Client: The target is an LXG domain-containing protein from Eubacteriales: MKANKRAKNARKQISDIYLEVAKLSDFLIELQLQAERAFVNQEDSHELADEYILLFQGITKAIEQCRQIGGGGF
The starting design is an 80-residue minibinder: MEDEFDEEMDEFLNEFAREKIDFVSNIFRSAKELYIALMAALAKRSDTDDSEVSEDAKAIEKNLDKIDKILESLRELLDD

The predicted pose of the binder on its target:
């Protein structure tokens, strides 16, 4: 009863989830590019370099998590 | 036969995706706060408003909002 309902919803939702994850991954990649352009173009940005590196590494990890969802589905 | 395998696989993929999206959400929440603070600091330190920096900051804020909305949508799709 619950298992059948949950499985049916999961199958439909997995398709939608993959679509949204692809969008998420694209926006995360675009975010990194936008940030790199904005941050690199600032001559005074070196004072914030450590914080920027942590941000960049965190977003990179988020992109990898998105790839595992889409790529792990085979 | 194939229905039972697909059913178990779909449940596994949903749980797998939920765990990964929770991880992404936690990273993004912290990164968003840091990112907004970083962009505000860069804009403030420039005593002249560089229009390219201002446009980049606006584009970044729009992208952060889009990511927030996608994460909210994913949470609804996964279990809410």
């Amino acid at each position: 009863m619950k298992a059948n309902k949950r499985a049916k919803n999961a199958r439909k939702q997995i398709s939608d989830i993959y679509l949204e994850v692809a969008k998420l991954s694209d926006f995360l990649i675009e975010l990194q590019l936008q940030a790199e352009r904005a941050f690199v173009n600032q001559e005074d940005s070196h004072e914030l370099a450590d914080e920027y590196i942590l941000l960049f590494q965190g977003i990179t990890k988020a992109i990898e998590q998105c790839r595992q969802i889409g790529g792990g589905g085979f | 036969m194939e229905d039972e395998f697909d059913e178990e696989m779909d449940e596994f993929l949903n749980e797998f995706a939920r765990e990964k999206i929770d991880f992404v959400s936690n990273i993004f929440r912290s990164a968003k706060e840091l990112y907004i603070a970083l962009m505000a600091a860069l804009a403030k330190r420039s005593d002249t408003d560089d229009s390219e920096v201002s446009e980049d900051a606006k584009a970044i804020e729009k992208n952060l909002d889009k990511i927030d909305k996608i994460l909210e949508s994913l949470r609804e799709l996964l279990d809410d």
Where do they meet?

Consultant: The binder's two helices lie against a mostly helical site. Greasy target residues such as Ile14, Leu24, Phe27, Leu31, Phe39 and Leu55 sit among polar ones such as Arg11, Glu20 and Gln65. Every structure and binding effect here is computed, and none is measured. Mutations are in the binder, and each mutant is made from and compared with the incumbent, the best design so far.

Client: Leu42 touches target Phe39, Gln42 and Leu48, and Lys66 rests on target Phe27. True or false: Leu42Phe with Lys66Arg costs some predicted binding.

Consultant: False; predicted binding is retained, and the incumbent stays. Both new side chains keep the same partners, probably because each preserves the old chemistry.

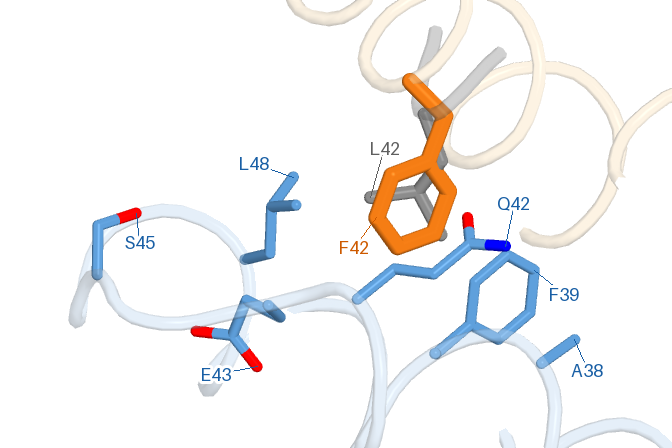
Leu42Phe near target Phe39, Gln42 and Leu48, with the old side chain gray, the new one orange and target residues blue. Throughout, dashed lines are the polar contacts of just the one model drawn; a bond that most other predictions lack is treated as absent in the text.

Client: In the second helix, Ile70 contacts target Lys23, Leu24 and Phe27, while Leu74 contacts target Ile17, Glu20 and Val21. Say whether Ile70Leu with Leu74Tyr raises predicted binding.

Consultant: It doesn't; it lowers it sharply, leaving no reliable pose. Tyrosine may be too bulky here, though the mutations aren't separated.

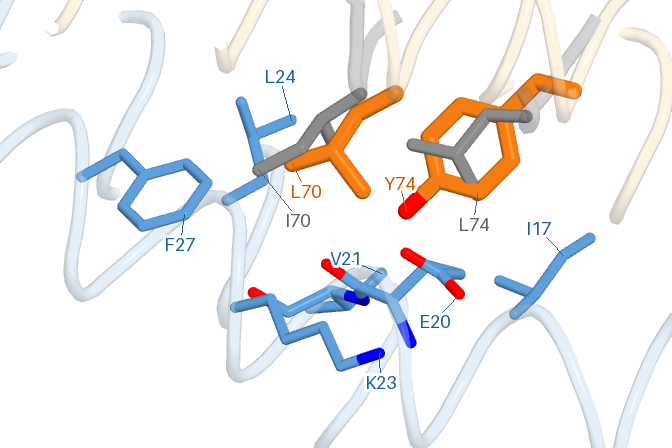
Ile70Leu and Leu74Tyr beside target Ile17, Glu20, Leu24 and Phe27.

Client: Glu2, in the opening loop, has no steady target contact. Where does Glu2Leu stand relative to the incumbent?

Consultant: Behind it in predicted binding, with an uncertain placement. The contacts don't explain why.

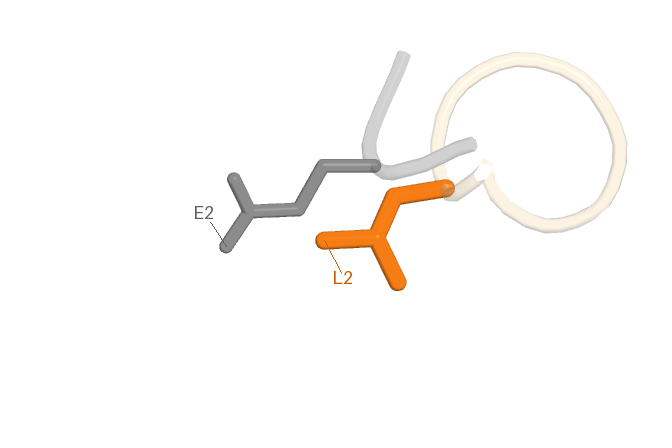
Glu2Leu overlaid on the incumbent's pose, with no target residue close enough to draw.

Client: Tyr35 lies against target Leu31, Ala35 and Leu55, and Arg45 forms a salt bridge with target Glu47. Say whether Tyr35His with Arg45Ala hurts or helps.

Consultant: It hurts predicted binding, and no dependable pose emerges. Histidine offers less greasy surface and alanine cannot pair with an acid, so either could be responsible.

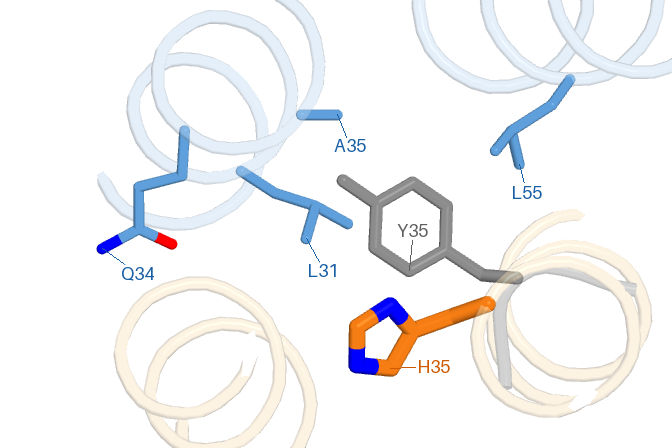
Tyr35His overlaid on the incumbent's pose, near target Leu31, Ala35 and Leu55.

Client: Phe16 leans on target Gln68. Asp56 pairs with target Arg37 and touches target Ala38. True or false: Phe16Leu with Asp56Gly loses predicted binding.

Consultant: True, and the docking becomes uncertain. Glycine may loosen the second helix, but its effect can't be separated from the leucine's.

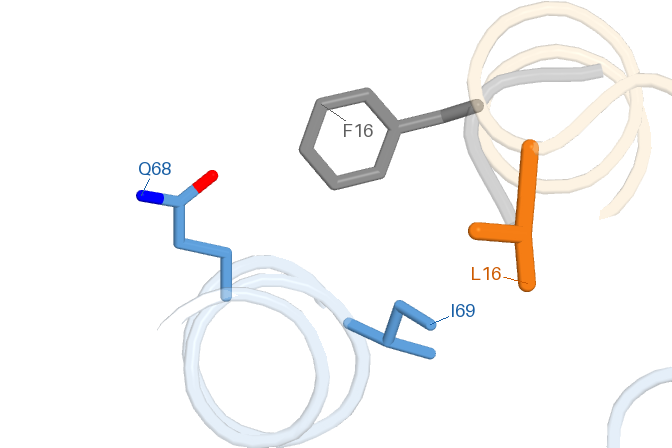
Phe16Leu overlaid on the incumbent's pose, beside target Gln68 and Ile69.

Client: Ile70 and Leu74 still cover the target stretch from Ile17 to Phe27. Say whether Ile70Gln with Leu74Ile raises predicted binding.

Consultant: It does, and this becomes the incumbent. Gln70 hydrogen-bonds to target Glu20, including its backbone, while still touching target Leu24 and Phe27. Ile74 meets target Glu20, Val21 and Leu24. Glutamine plausibly suits this border between greasy and charged surface, although the credit belongs to the pair.

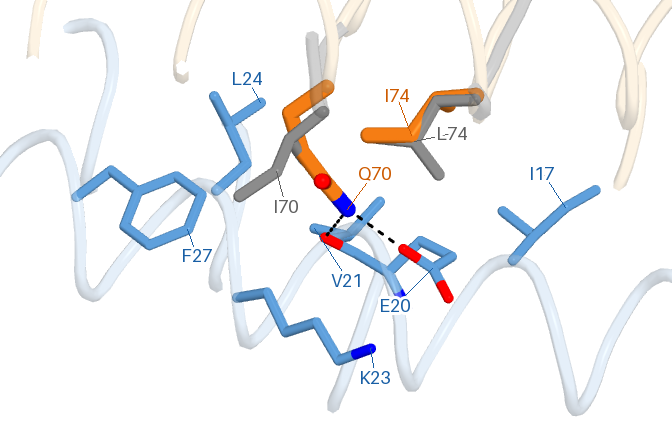
Ile70Gln and Leu74Ile against target Glu20, Val21, Leu24 and Phe27.

Client: Glu7 grazes target Ala3, and Leu42 now contacts target Ala38, Phe39 and Gln42. Where does Glu7Asp with Leu42Tyr stand?

Consultant: Level with the incumbent in predicted binding, so neither is kept. Asp7 has no steady partner, and Tyr42 retains only target Gln42. The lost contacts seem to matter little.

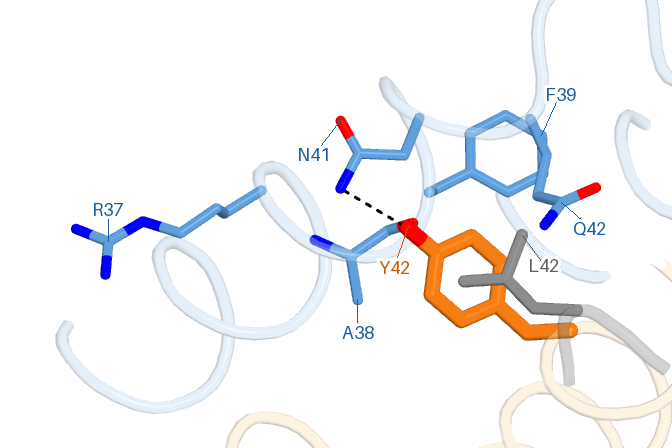
Leu42Tyr near target Ala38, Phe39 and Gln42.

Client: Phe16 still rests on target Gln68. Say whether Phe16Gln hurts or helps.

Consultant: Neither; predicted binding holds, and the incumbent stays. Gln16 makes no lasting contact, which suggests the ring is dispensable and points suspicion toward Asp56Gly in the earlier pair.

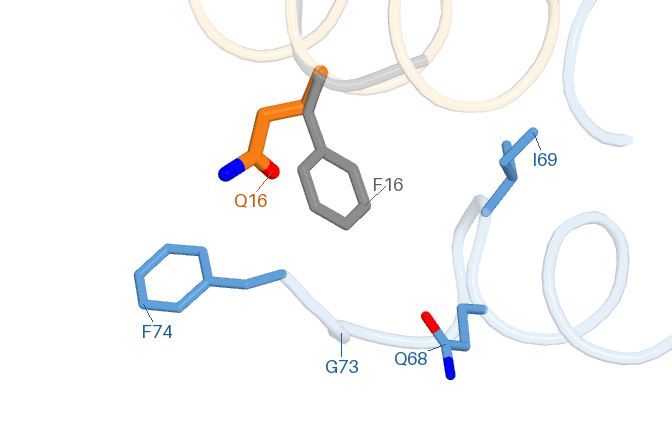
Phe16Gln near target Gln68 and Ile69.

Client: Ala31, in the first helix, touches target Ile59. True or false: Ala31Ile costs some predicted binding.

Consultant: False; it gains a great deal and becomes the incumbent. Ile31 reaches target Leu55, Gly58 and Ile59, and binder Leu38 picks up target Tyr52 and Leu55, though binder Tyr35 loses target Leu31 and Ala35. Glycine has no side chain, so the isoleucine probably fills a greasy hollow that alanine leaves open.

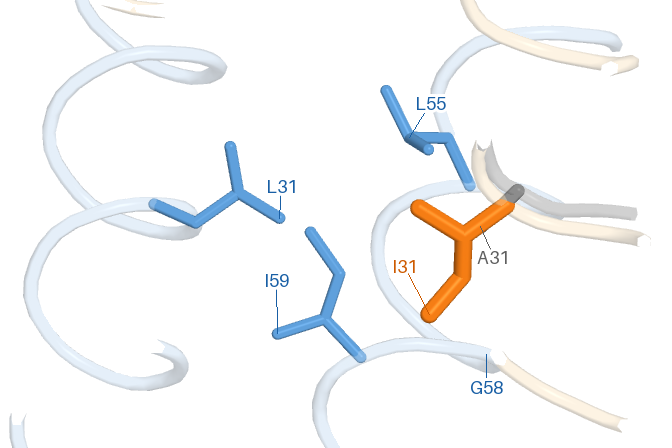
Ala31Ile among target Leu31, Leu55, Gly58 and Ile59.

Client: Asp10 just brushes target Ile14, while Asp56 contacts target Ala38 and keeps its salt bridge with target Arg37. Say whether Asp10Leu with Asp56Asn raises predicted binding.

Consultant: It does, and both are carried forward. Leu10 settles against target Ala10, Arg11 and Ile14. Asn56 keeps target Ala38 but gives up the bridge. Leucine likely suits that carbon-rich patch better than a carboxylate, though neither mutation is tested alone.

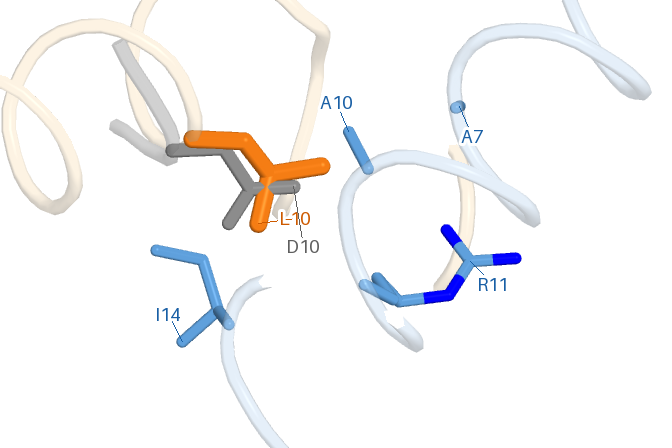
Asp10Leu beside target Ala10, Arg11 and Ile14.

Client: Glu2 still has no steady partner. Where does Glu2Leu stand against this incumbent?

Consultant: Level in predicted binding, and it isn't kept. Leu2 finds no partner either, though nearby contacts shift. The earlier penalty apparently depends on the surrounding design.

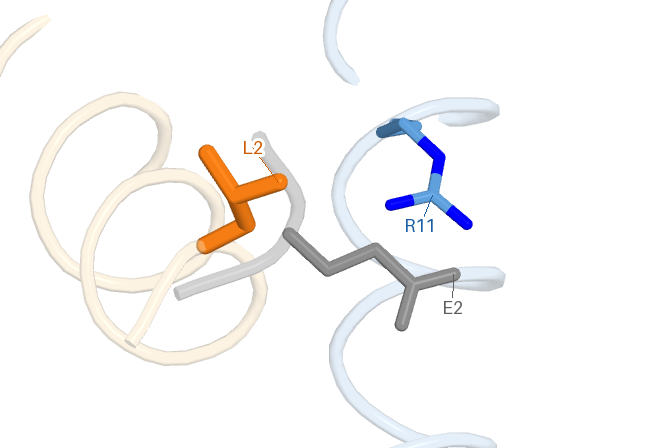
Glu2Leu with target Arg11.

Client: Ile27 covers target Gly58, Lys61 and Ala62, and Leu42 touches target Gln42. Say whether Ile27Asn with Leu42Gln hurts or helps.

Consultant: It hurts predicted binding, despite new hydrogen bonds from Asn27 to the backbone of target Gly58 and from Gln42 to target Tyr52. The packing at position 27 disappears, and binder Tyr35 and Leu38 lose target Phe39. The bonds probably don't repay that lost burial.

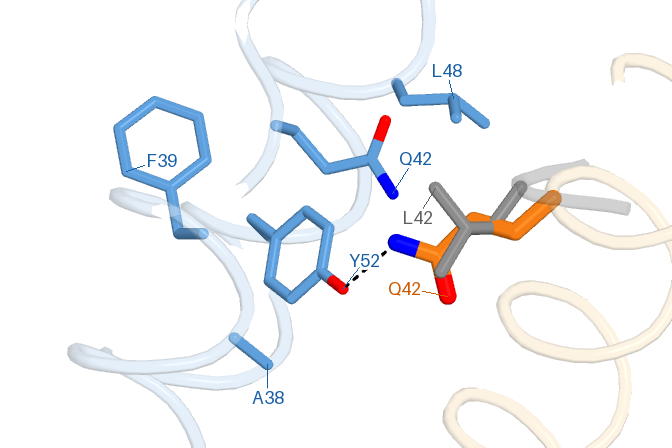
Leu42Gln near target Phe39, Gln42 and Tyr52.

Client: Val24 sits on target Ala62 and Gln65, and Leu34 on target Leu54 and Leu55. True or false: Val24Ile with Leu34Thr costs some predicted binding.

Consultant: False; it is retained, and the incumbent stands. Ile24 touches target Leu24, Gln65 and Cys66, while Thr34 keeps both target leucines. Both changes may be tolerated, or they may offset each other.

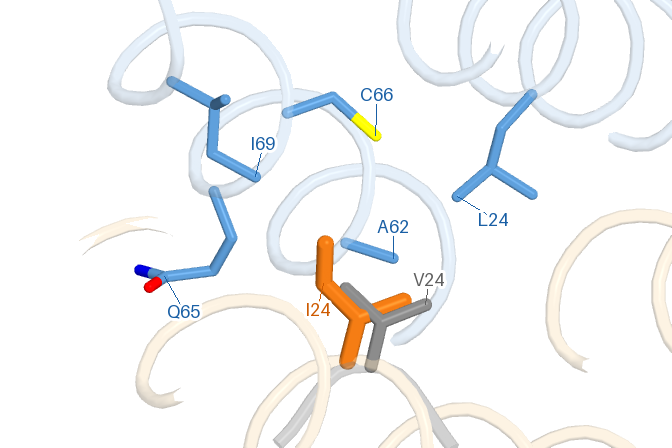
Val24Ile among target Leu24, Ala62, Gln65 and Cys66.

Client: Val24 has those same partners, and Leu78 contacts target Ile17. Say whether Val24Trp with Leu78Ser raises predicted binding.

Consultant: It doesn't; it falls steeply, with no trustworthy pose. Tryptophan may overcrowd a spot that accepts isoleucine, and serine may leave target Ile17 less covered.

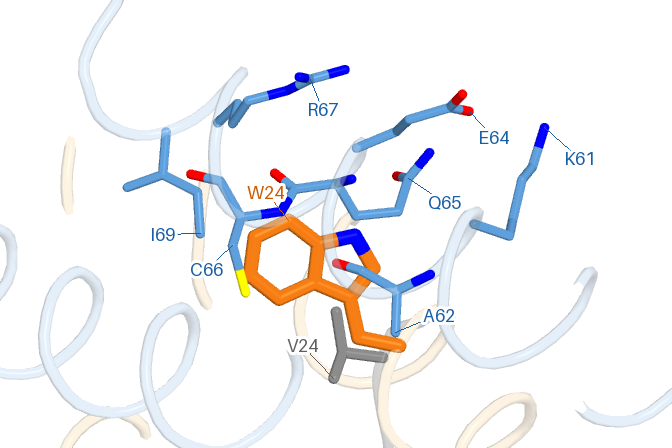
Val24Trp overlaid on the incumbent's pose, near target Ala62, Gln65 and Cys66.

Client: Phe23 lies along target Lys61 and Gln65, and Leu64 meets target Leu31. Where does Phe23Ala with Leu64Met stand?

Consultant: Level in predicted binding, so the incumbent remains. Ala23 keeps target Gln65, and Met64 keeps target Leu31. The ring seems to add little against these polar residues, while methionine preserves the greasy contact.

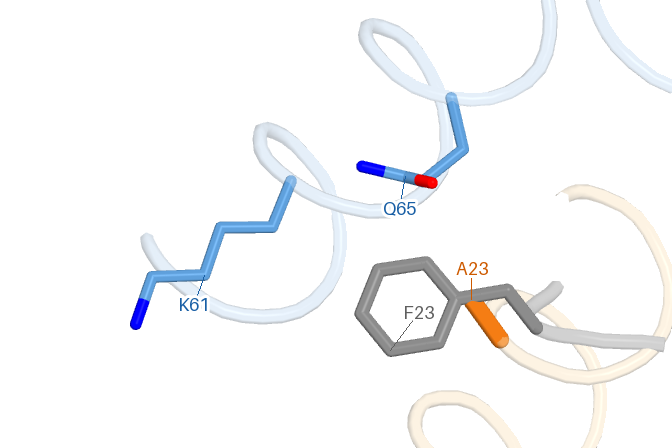
Phe23Ala beside target Lys61 and Gln65.

Client: Arg45 now forms a salt bridge with target Asp44, and Ala59 skims target Gln34. Say whether Arg45Ala with Ala59Val hurts or helps.

Consultant: It hurts predicted binding badly. Val59 presses against target Gln34, but Ala45 has no steady partner. Both mutants containing Arg45Ala fall behind, which suggests the charge pairing matters, though each carries another mutation.

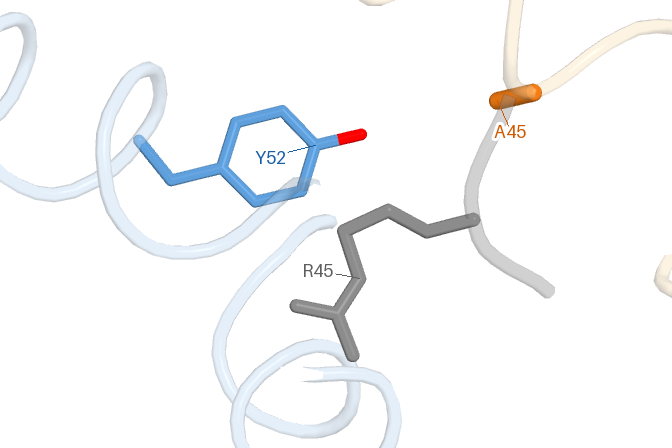
Arg45Ala near target Tyr52, with the old binder overlaid on the new pose.

Client: Ile67 nestles among target Leu24, Phe27, Leu28 and Leu31. True or false: Ile67Asp loses predicted binding.

Consultant: True, by a wide margin, and no convincing pose remains. Aspartate would presumably have to shed its water and bury a charge among side chains that cannot compensate it.

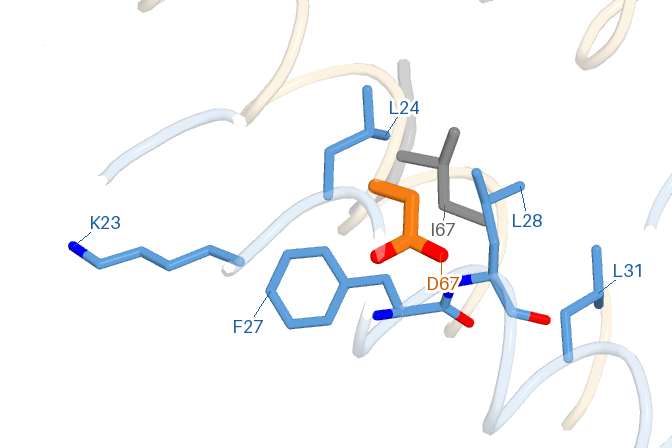
Ile67Asp overlaid on the incumbent's pose, among target Leu24, Phe27, Leu28 and Leu31.

Client: Val24 still contacts target Ala62 and Gln65. Say whether Val24Ile alone raises predicted binding.

Consultant: It doesn't; predicted binding is flat, and valine stays. Ile24 keeps both partners and adds target Leu24, so there seems to be room for an extra carbon but little reward.

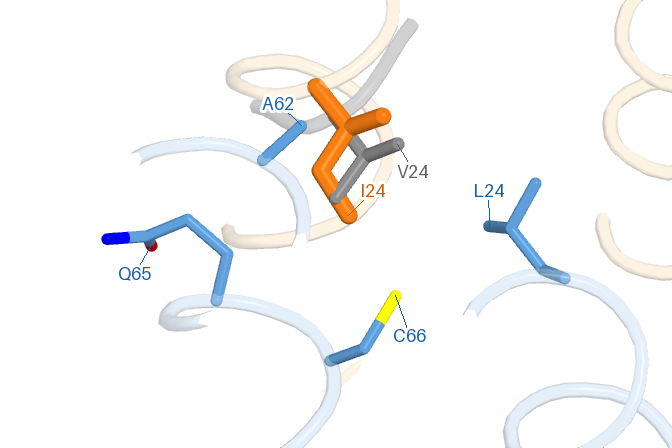
Val24Ile with target Leu24, Ala62 and Gln65.

Client: Asn14 lightly touches target Gln13, Ile14 and Ile17, and Leu71 contacts target Leu24. Where does Asn14Leu with Leu71Met stand?

Consultant: Level with the incumbent in predicted binding, so neither is adopted. Leu14 rests on target Gln13 and Ile14, and Met71 keeps target Leu24. The contacts don't explain why the added packing brings no gain.

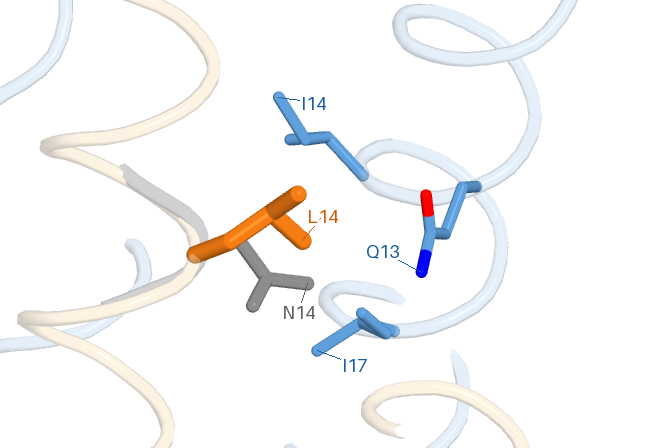
Asn14Leu near target Gln13, Ile14 and Ile17.

Client: Which design is best overall?

Consultant: The one carrying Asp10Leu, Ala31Ile, Asp56Asn, Ile70Gln and Leu74Ile. It is predicted to bind far better than the start, with a confidently modelled interface. Its sequence is: MEDEFDEEMLEFLNEFAREKIDFVSNIFRSIKELYIALMAALAKRSDTDDSEVSENAKAIEKNLDKIDKQLESIRELLDD

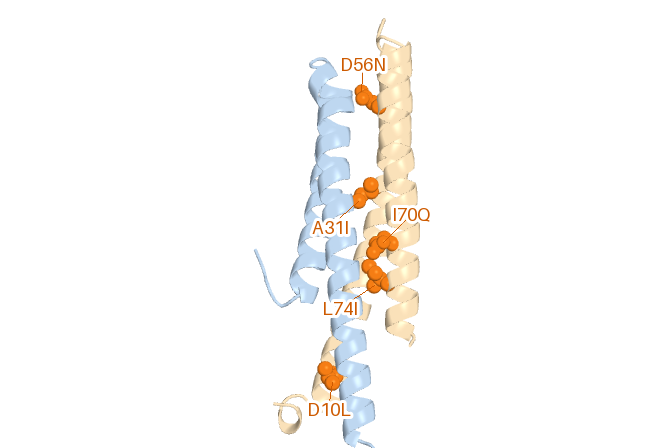
The final complex, with the target pale blue, the binder pale orange and side chains that differ from the start as orange spheres.

Client: What does this target want from a binder?

Consultant: The predictions favor medium-sized hydrophobic side chains on its greasy patches. The clearest cases are binder Ile31 against target Leu55, Gly58 and Ile59, and binder Ile67 against target Leu24, Phe27, Leu28 and Leu31, since both positions are tested alone.

Paired mutations give softer support for binder Leu10 on target Ile14, Ile27 over target Gly58 and Ala62, and Ile74 by target Val21. They also favor polar groups with a partner at the margins: binder Gln70 bonding to target Glu20, and binder Arg45 near target Asp44 or Glu47. Binder position 24 takes valine or isoleucine, while positions 16, 23 and 42 tolerate quite different side chains in at least some mutants.

Above all, the predictions argue against burying a charge at binder position 67. More tentatively, they disfavor large rings at 24 and 74, glycine at 56, removing the arginine at 45, and trading hydrophobic packing for a hydrogen bond at 27.